The target was the phosphate-binding protein PstS from Pseudomonadota.

Target sequence: MACCNSVIGGVVPVVNLPGIKPGELTLSGPVLGDIYLGKIVSWNAPAIAAINPSIKLPDRPIAVVRRLDGSGTTLIWTHYLAQANPEWKSKVGEGTSVHWPRGIGGRGNEGVATFVQHVPGAIGYVAWDFTKQNHMSYTAMVNASGAVVRPGPETFKAAAASADWSKSLFPILTNEPDSNAWPVVGATYVLLHSTQDKPVRGEETLKFLDWALTNGDKAAENMDYVPLPAAVVSEIRGQLRARVKTVPVKAVSGE

Starting minibinder sequence: MSKLNYLDKKYIKYITEAIVDLIDKKFSKKGKINRKKLRKKLYKDFENGNMDVDIKELFEEFKLD

Co-folded model of the target and the binder:
């Protein structure tokens, strides 16, 4: 397992709609929930058209794509859907894996992307960096403030700025109220395994994480992830030092 | 979902053909597939709400010798 700095990244809706440019179609959380519930089944549905009055929407079935494997991406996605759509919250809920009402299950970001890119009328969700790397057609979103926003470092950073980092080092940053916030954002931490150095595992692992937190910002920015704020990095480093005294780091050990 | 199966039959047929075509194209250099059997399996699975699709496993299961 490779070390990666703790980062903030977006999950984005991706679509296969020939003739519609990336970022041109706008969706909302309530509409997304209804799409994934199977209540909205065509791209020219009135609820989609109401958000997109200047777009000629095709009379084409929506092919919903979701993950077949458990994932943090799915947790962020379903947490957002539960926040934005009461029926989704009550009937499905959230998790790394859920009982999906409908949709083709694809394995990993790659499986979802493969189905979306090859099935006209498909919609799925993938990480933003994967969206960029594969030149996928993403949507804009209506955020909690009612503003139309597009995915990118600035809209992910806006979501992160409103987070209450004092309650968690792993906040789910969905549906944040800032007018510039991308609504489907999560903070992640990479845990490292090394089988090479077992005798001094806790302290060496913390030194490596400390180095990564201090030195990984450029790599994260190059991949359109948002580095953690300096104050958050300081808090994480403090909490990691306290944990060395009480818990061996099995999940991150390997130095 | 069973109450919507007859309303969804056009949708299921559409998705089935798209997935058969995808598997056929993606693995074309590794061999041919039995399209008729794959179509029948996918349509039945989708009609029953079994929508997990592992394209590599399906290719291996339905590839021609």
């Amino acid at each position: 397992m490779a070390c990666c700095n703790s980062v903030i990244g977006g999950v984005v809706p991706v679509v296969n709609l020939p003739g519609i440019k990336p970022g041109e179609l706008t969706l909302s959380g309530p509409v997304l929930g209804d799409i994934y519930l199977g209540k909205i089944v065509s791209w020219n549905a009135p609820a989609i058209a109401a958000i997109n009055p200047s777009i000629k929407l095709p009379d084409r079935p929506i092919a919903v794509v979701r993950r077949l494997d458990g994932s943090g991406t799915t947790l962020i996605w379903t947490h957002y859907l539960a926040q934005a759509n009461p029926e989704w919250k009550s009937k499905v809920g959230e998790g790394t894996s859920v009982h999906w009402p409908r949709g083709i299950g694809g394995r990993g970001n790659e499986g979802v992307a493969t189905f979306v890119q090859h099935v006209p009328g498909a919609i799925g969700y993938v990480a933003w960096d994967f969206t960029k790397q594969n030149h996928m057609s993403y949507t804009a979103m209506v955020n909690a403030s009612g503003a139309v926003v597009r995915p990118g470092p600035e809209t992910f950073k806006a979501a992160a700025a409103s987070a209450d980092w004092s309650k968690s080092l792993f906040p789910i940053l969905t549906n944040e109220p800032d007018s510039n916030a991308w609504p489907v954002v999560g903070a992640t931490y990479v845990l490292l395994h090394s089988t090479q150095d077992k005798p001094v595992r806790g302290e060496e692992t913390l030194k490596f994480l400390d180095w990564a937190l201090t030195n990984g910002d450029k790599a994260a920015e190059n991949m359109d992830y948002v580095p953690l704020p300096a104050a958050v990095v300081s808090e994480i480093r403090g909490q990691l030092r306290a944990r060395v005294k009480t818990v061996p780091v099995k999940a991150v050990s390997g130095e | 979902m069973s109450k919507l199966n007859y309303l969804d039959k056009k949708y299921i047929k559409y998705i089935t053909e798209a997935i058969v075509d995808l598997i056929d194209k993606k693995f074309s250099k590794k061999g041919k597939i039995n399209r008729k059997k794959l179509r029948k399996k996918l349509y039945k699975d989708f009609e029953n709400g079994n929508m997990d699709v592992d394209i590599k496993e399906l290719f291996e299961e339905f590839k021609l010798d």

Every structure and every verdict on binding came from computation, not measurement.

## Round 1: positions 22 and 26

Replacing binder leucine 22 with tyrosine and lysine 26 with methionine caused a large predicted loss. Both lay in the first helix, where Leu22 had rested against the target's Thr114, Phe115 and His118, and Lys26 had only grazed Thr114. The variant could not be placed reliably. Tyrosine may have been too bulky, but neither replacement was tested alone.

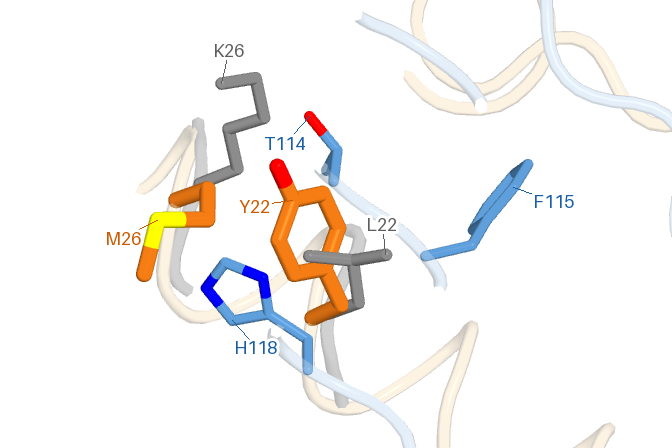
Leucine 22 to tyrosine and lysine 26 to methionine, overlaid on the parent's pose near Thr114, Phe115 and His118, with old side chains gray, new ones orange and target residues blue. Here and below, any dashes link polar atoms that lie close in one sampled model; the text counts only contacts that most of the models share.

## Round 2: position 8

Changing aspartate 8 to threonine, in the first helix, was predicted to impair binding. Neither side chain touched the target consistently. Binder Ile19 lost contact with target Phe115, but the contacts gave no clear explanation.

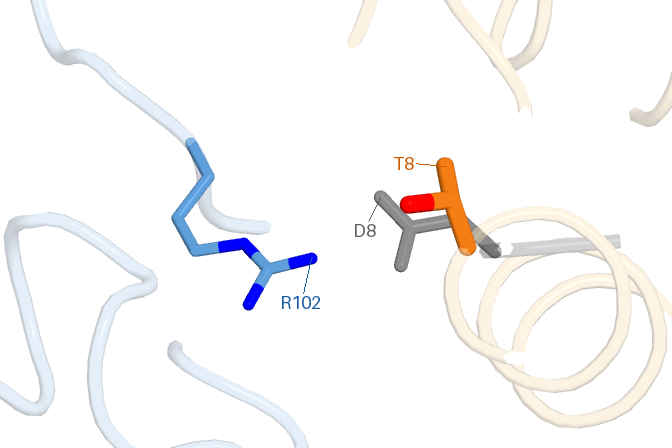
Aspartate 8 to threonine, with target Arg102.

## Round 3: positions 22 and 53

With leucine 22 changed to arginine and valine 53 to alanine, predicted affinity decreased sharply, and no dependable pose emerged. Val53, in a binder loop, had touched target Ile104 and Phe115 and formed a backbone hydrogen bond with Gly105. Either adding charge or removing nonpolar bulk beside Phe115 could have been responsible.

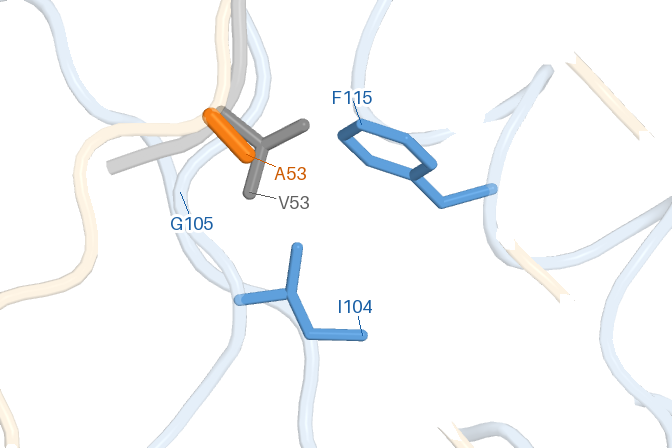
Valine 53 to alanine, overlaid on the parent's pose near target Ile104, Gly105 and Phe115.

## Round 4: position 22

The replacement of leucine 22 with isoleucine gave a predicted gain and was carried forward. Ile22 kept target Phe115 and His118 but not Thr114. Binder Tyr14 picked up target Val119, while Ile19 let go of Phe115. Because size and hydrophobicity were preserved, the different branching may have seated the helix better.

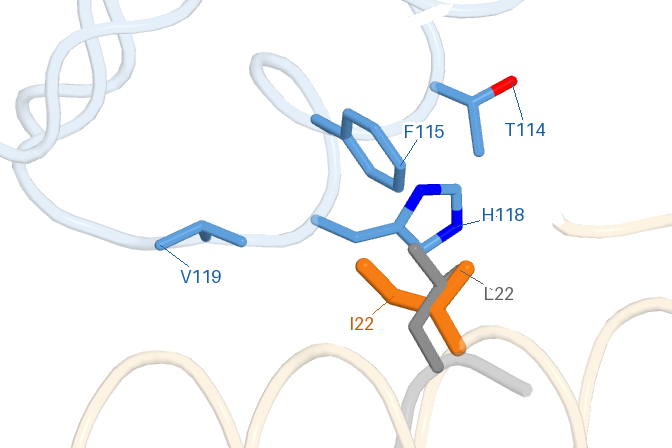
Leucine 22 to isoleucine, with target Thr114, Phe115, His118 and Val119.

## Round 5: positions 14 and 55

Changing tyrosine 14 and isoleucine 55 to methionine produced a better predicted binder, which became the parent. In the first helix, Tyr14 had touched target Val119 and hydrogen-bonded to the backbone of Pro120; Met14 simply lay against Pro120. In the third helix, Met55 inherited the contact with Phe115.

The pose shifted: binder Tyr6 reached target Ala63, Arg102 and the Val64 backbone, and Met51 left Ile104. Flexible nonpolar side chains may have allowed a better fit, although neither replacement could be credited individually.

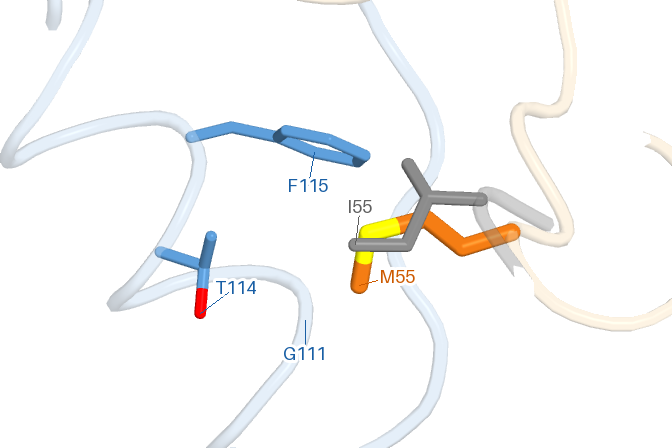
Isoleucine 55 to methionine, with target Gly111, Thr114 and Phe115.

## Round 6: positions 15 and 53

A variant combining isoleucine 15 to glutamine with valine 53 to isoleucine badly underperformed the parent in silico. Ile15, in the first helix, had leaned on target Val119, whereas Gln15 merely brushed Ala63 and Ile104. Ile53 retained the Gly105 bond and Phe115 but lost Ile104, which binder Ile19 now touched. Tyr6 lost its recently gained contacts. A polar amide plausibly suited this hydrophobic surface poorly, though the extra bulk at 53 may also have mattered.

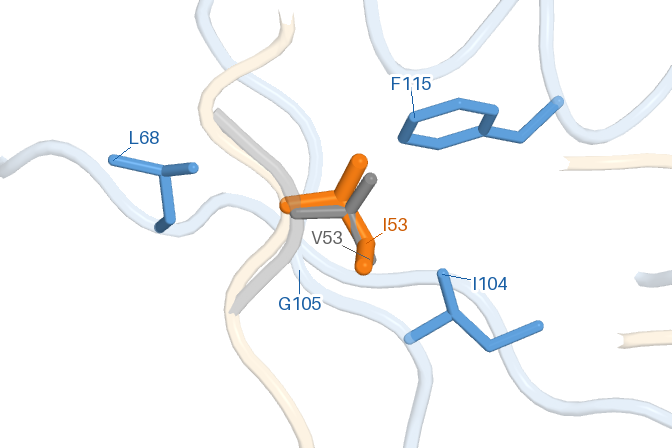
Valine 53 to isoleucine, with target Leu68, Ile104, Gly105 and Phe115.

## Round 7: position 11

After tyrosine 11 was changed to phenylalanine, predicted affinity decreased. From the first helix, Tyr11 had contacted target Pro61 and Ala63 and hydrogen-bonded to the backbones of Pro61 and Pro120. Phe11 kept the packing and added Ile62, but lacked the hydroxyl and made neither bond. Binder Tyr6 also lost contacts. The hydroxyl therefore seemed to help anchor the helix.

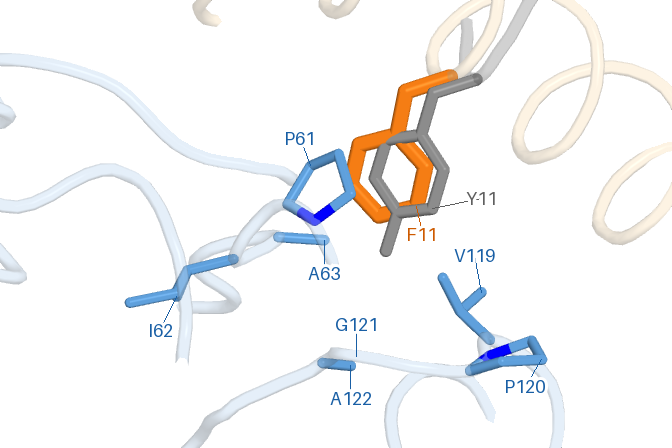
Tyrosine 11 to phenylalanine, with target residues including Pro61, Ile62, Ala63 and Pro120.

## Round 8: positions 6 and 50

Tyrosine 6 to phenylalanine, together with asparagine 50 to tyrosine, yielded a poorer predicted binder. Tyr6, in the first helix, had lain along target residues 62 to 64 and Arg102, bonding to the backbones of Ile62 and Val64. Asn50, in the binder's strand, had hydrogen-bonded to Arg66 and the Trp100 backbone and touched Arg102. Neither new residue kept a stable contact, the pose moved, and binder Tyr11 lost both backbone bonds. Losing polar anchors was a likely cause, but the two effects could not be separated.

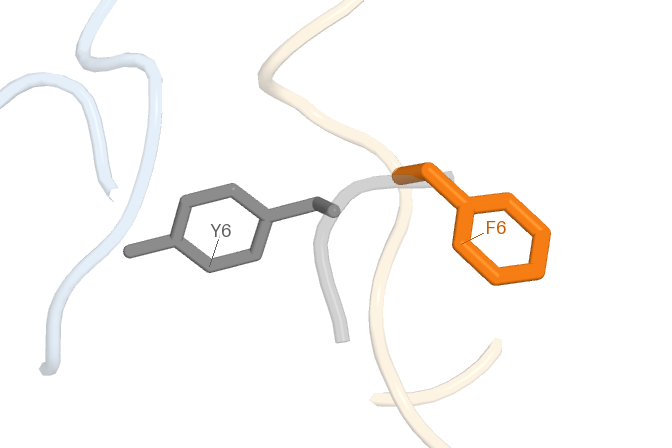
Tyrosine 6 to phenylalanine, with the parent overlaid on the new pose and no target residue near enough to draw.

## Round 9: positions 18 and 22

Replacing alanine 18 with leucine and isoleucine 22 with glutamate was predicted to impair binding severely. Ala18, in the first helix, had scarcely reached target His118 and Val119, while Ile22 had covered Thr114, Phe115 and His118 in this parent. No trustworthy pose was found. Burying a carboxylate against Phe115 would be expected to be costly.

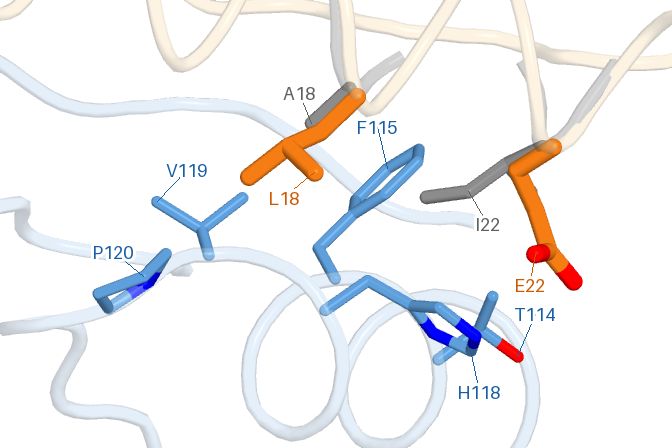
Isoleucine 22 to glutamate and alanine 18 to leucine, overlaid on the parent's pose near target Phe115, His118 and Val119.

## Round 10: position 18

Alanine 18 to leucine alone gave a predicted loss. Leu18 made fuller contact with target Val119, and binder Met51 regained Ile104, but Tyr6 lost Ala63 and Val64, and Tyr11 lost its bond to Pro61. Leucine's shape may have nudged the helix aside. This loss was milder than in round 9, suggesting that Glu22 had added to the damage there.

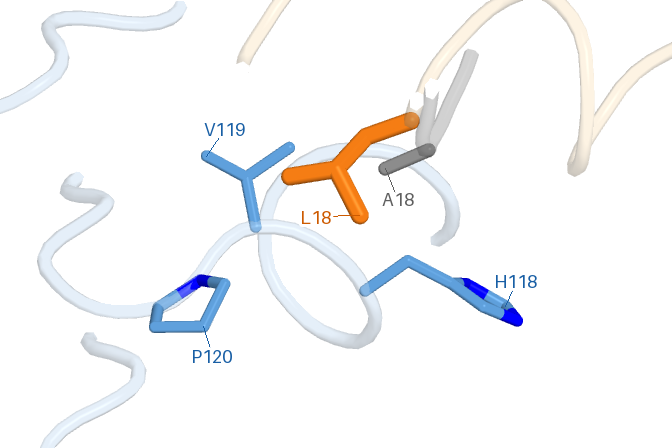
Alanine 18 to leucine, with target His118, Val119 and Pro120.

## Round 11: position 6

Changing tyrosine 6 to glutamate left predicted affinity essentially unchanged, and the parent was retained. Glu6 held none of the tyrosine's contacts. Binder Ile19 moved from target Phe115 to Ile104, and the Met51 backbone gained a hydrogen bond to Arg66. Tyr6 thus appeared dispensable, which cast more suspicion on the replacement of Asn50 in round 8.

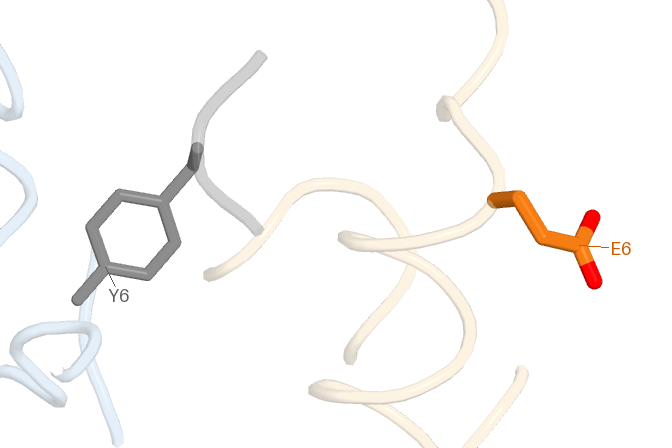
Tyrosine 6 to glutamate, with the parent overlaid on the new pose and no target residue within drawing range.

## Round 12: positions 6 and 52

When tyrosine 6 to glutamate was paired with aspartate 52 to glutamine, a large predicted loss followed. Asp52, in the binder's strand, had formed a salt bridge with target Arg66 and touched Leu68; the variant had no reliable pose. Since Glu6 alone had been tolerated, the result implicated Gln52, whose neutral amide could not replace the charge pairing.

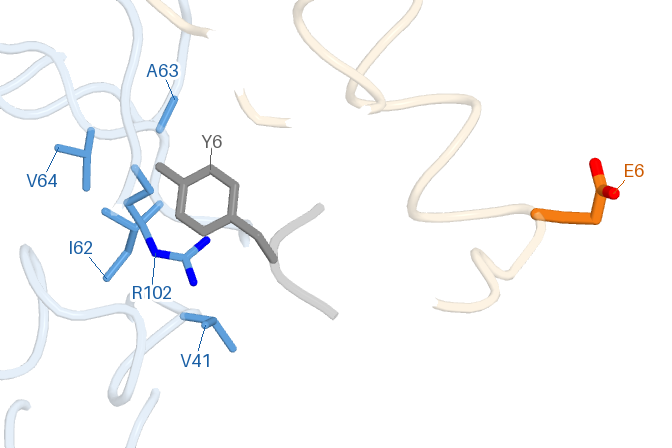
Tyrosine 6 to glutamate, overlaid on the parent's pose near target Ile62, Ala63, Val64 and Arg102.

## Round 13: positions 11 and 49

The combination of tyrosine 11 to leucine and glycine 49 to histidine underperformed in silico. Leu11 touched only target Pro61, without tyrosine's hydrogen bonds. Gly49, in the loop before the binder's strand, had bonded backbone to backbone with target Gly103, but His49 made no lasting contact. Binder Met51 gained packing, while Ile15, Ile19 and Phe46 each lost a nonpolar partner. Either replacement could have contributed, since glycine permits loop conformations that histidine disfavors.

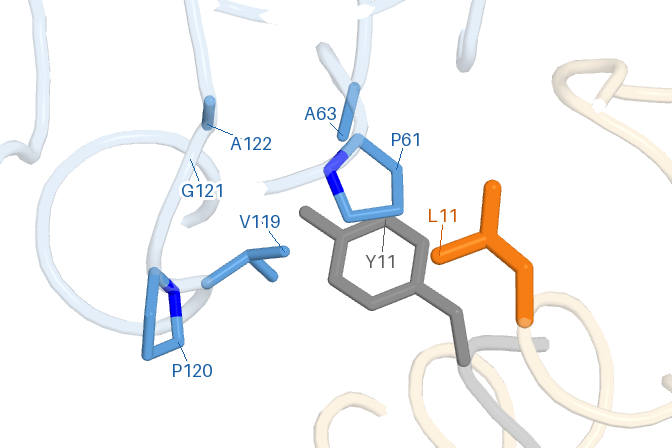
Tyrosine 11 to leucine, with target residues including Pro61, Ala63 and Pro120.

## Round 14: position 11

Predicted affinity decreased with tyrosine 11 changed to arginine. Arg11 touched target Pro61 but lost Ala63 and both backbone bonds, despite being able to donate hydrogen bonds. Binder Tyr6 lost contacts, and Met51 regained Ile104. Together with the phenylalanine and leucine variants, this suggested that the site needed a hydroxyl positioned by a rigid ring.

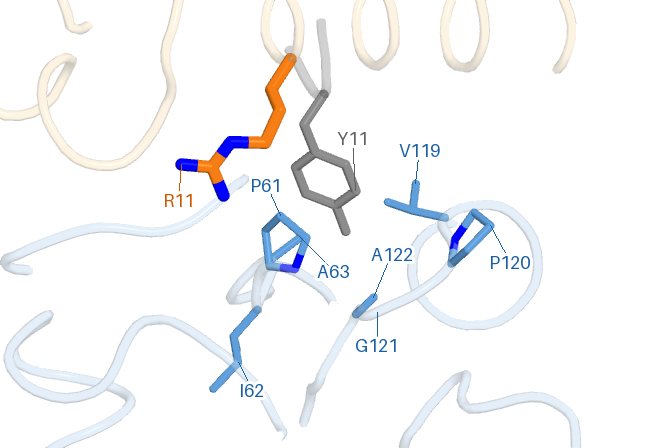
Tyrosine 11 to arginine, with target residues including Pro61, Ala63 and Pro120.

## Round 15: positions 15 and 18

A variant carrying isoleucine 15 to valine and alanine 18 to isoleucine outperformed the parent in silico and replaced it. Val15 kept target Val119, and Ile18 rested on both His118 and Val119, which alanine had hardly reached. Binder Ile19 and Met51 gained target Ile104, and Asn50 bonded to the Gly103 backbone.

Tyr6 lost Ala63 and Val64, and Tyr11 its Pro61 bond, just as in round 10, so those losses alone did not decide the outcome. Trimming position 15 may have made room at 18, or isoleucine may have fitted better than leucine; no variant distinguished these possibilities.

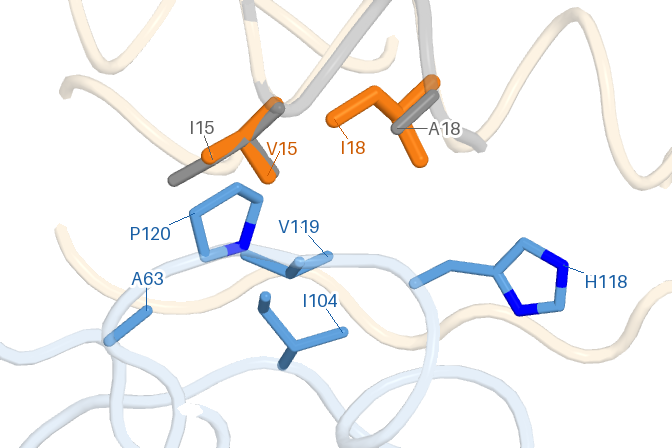
Isoleucine 15 to valine and alanine 18 to isoleucine, with target Ala63, Ile104, His118, Val119 and Pro120.

## What the predictions favored

The round 15 design was the best overall, a far better predicted binder than the start, with a confidently modelled interface. It carried Met14, Val15, Ile18, Ile22 and Met55.

Final sequence: MSKLNYLDKKYIKMVTEIIVDIIDKKFSKKGKINRKKLRKKLYKDFENGNMDVDMKELFEEFKLD

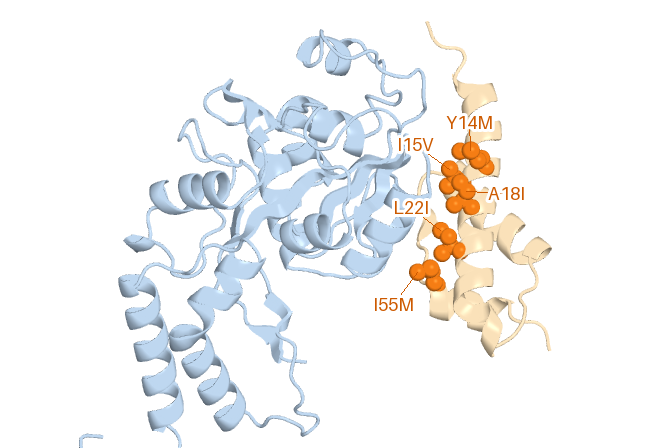
The final complex, with the target pale blue, the binder pale orange and side chains differing from the start as orange spheres.

The predictions favored aliphatic side chains over the target's Ile104, Phe115, His118, Val119 and Pro120. The binder's first helix supplied Met14, Val15, Ile18, Ile19 and Ile22, supported by Phe46, Val53 and Met55. At the edge of this patch, they favored tyrosine at binder position 11, its ring against target Pro61 and Ala63 and its hydroxyl bonded to the Pro120 backbone.

Alongside, binder Gly49, Met51 and Val53 paired through their backbones with target Gly103 and Gly105. Small polar or acidic side chains suited the nearby arginines: Asn50 and especially Asp52 for Arg66, and Asp54, which was never varied, for Arg107. Binder Tyr6 was not required.

The modelled results argued against replacing Tyr11, neutralizing Asp52 or introducing leucine alone at 18. Less conclusively, because they were tested only in pairs, they also disfavored charged or aromatic residues at 22, glutamine at 15, bulky residues at 49 or 50, and resizing Val53.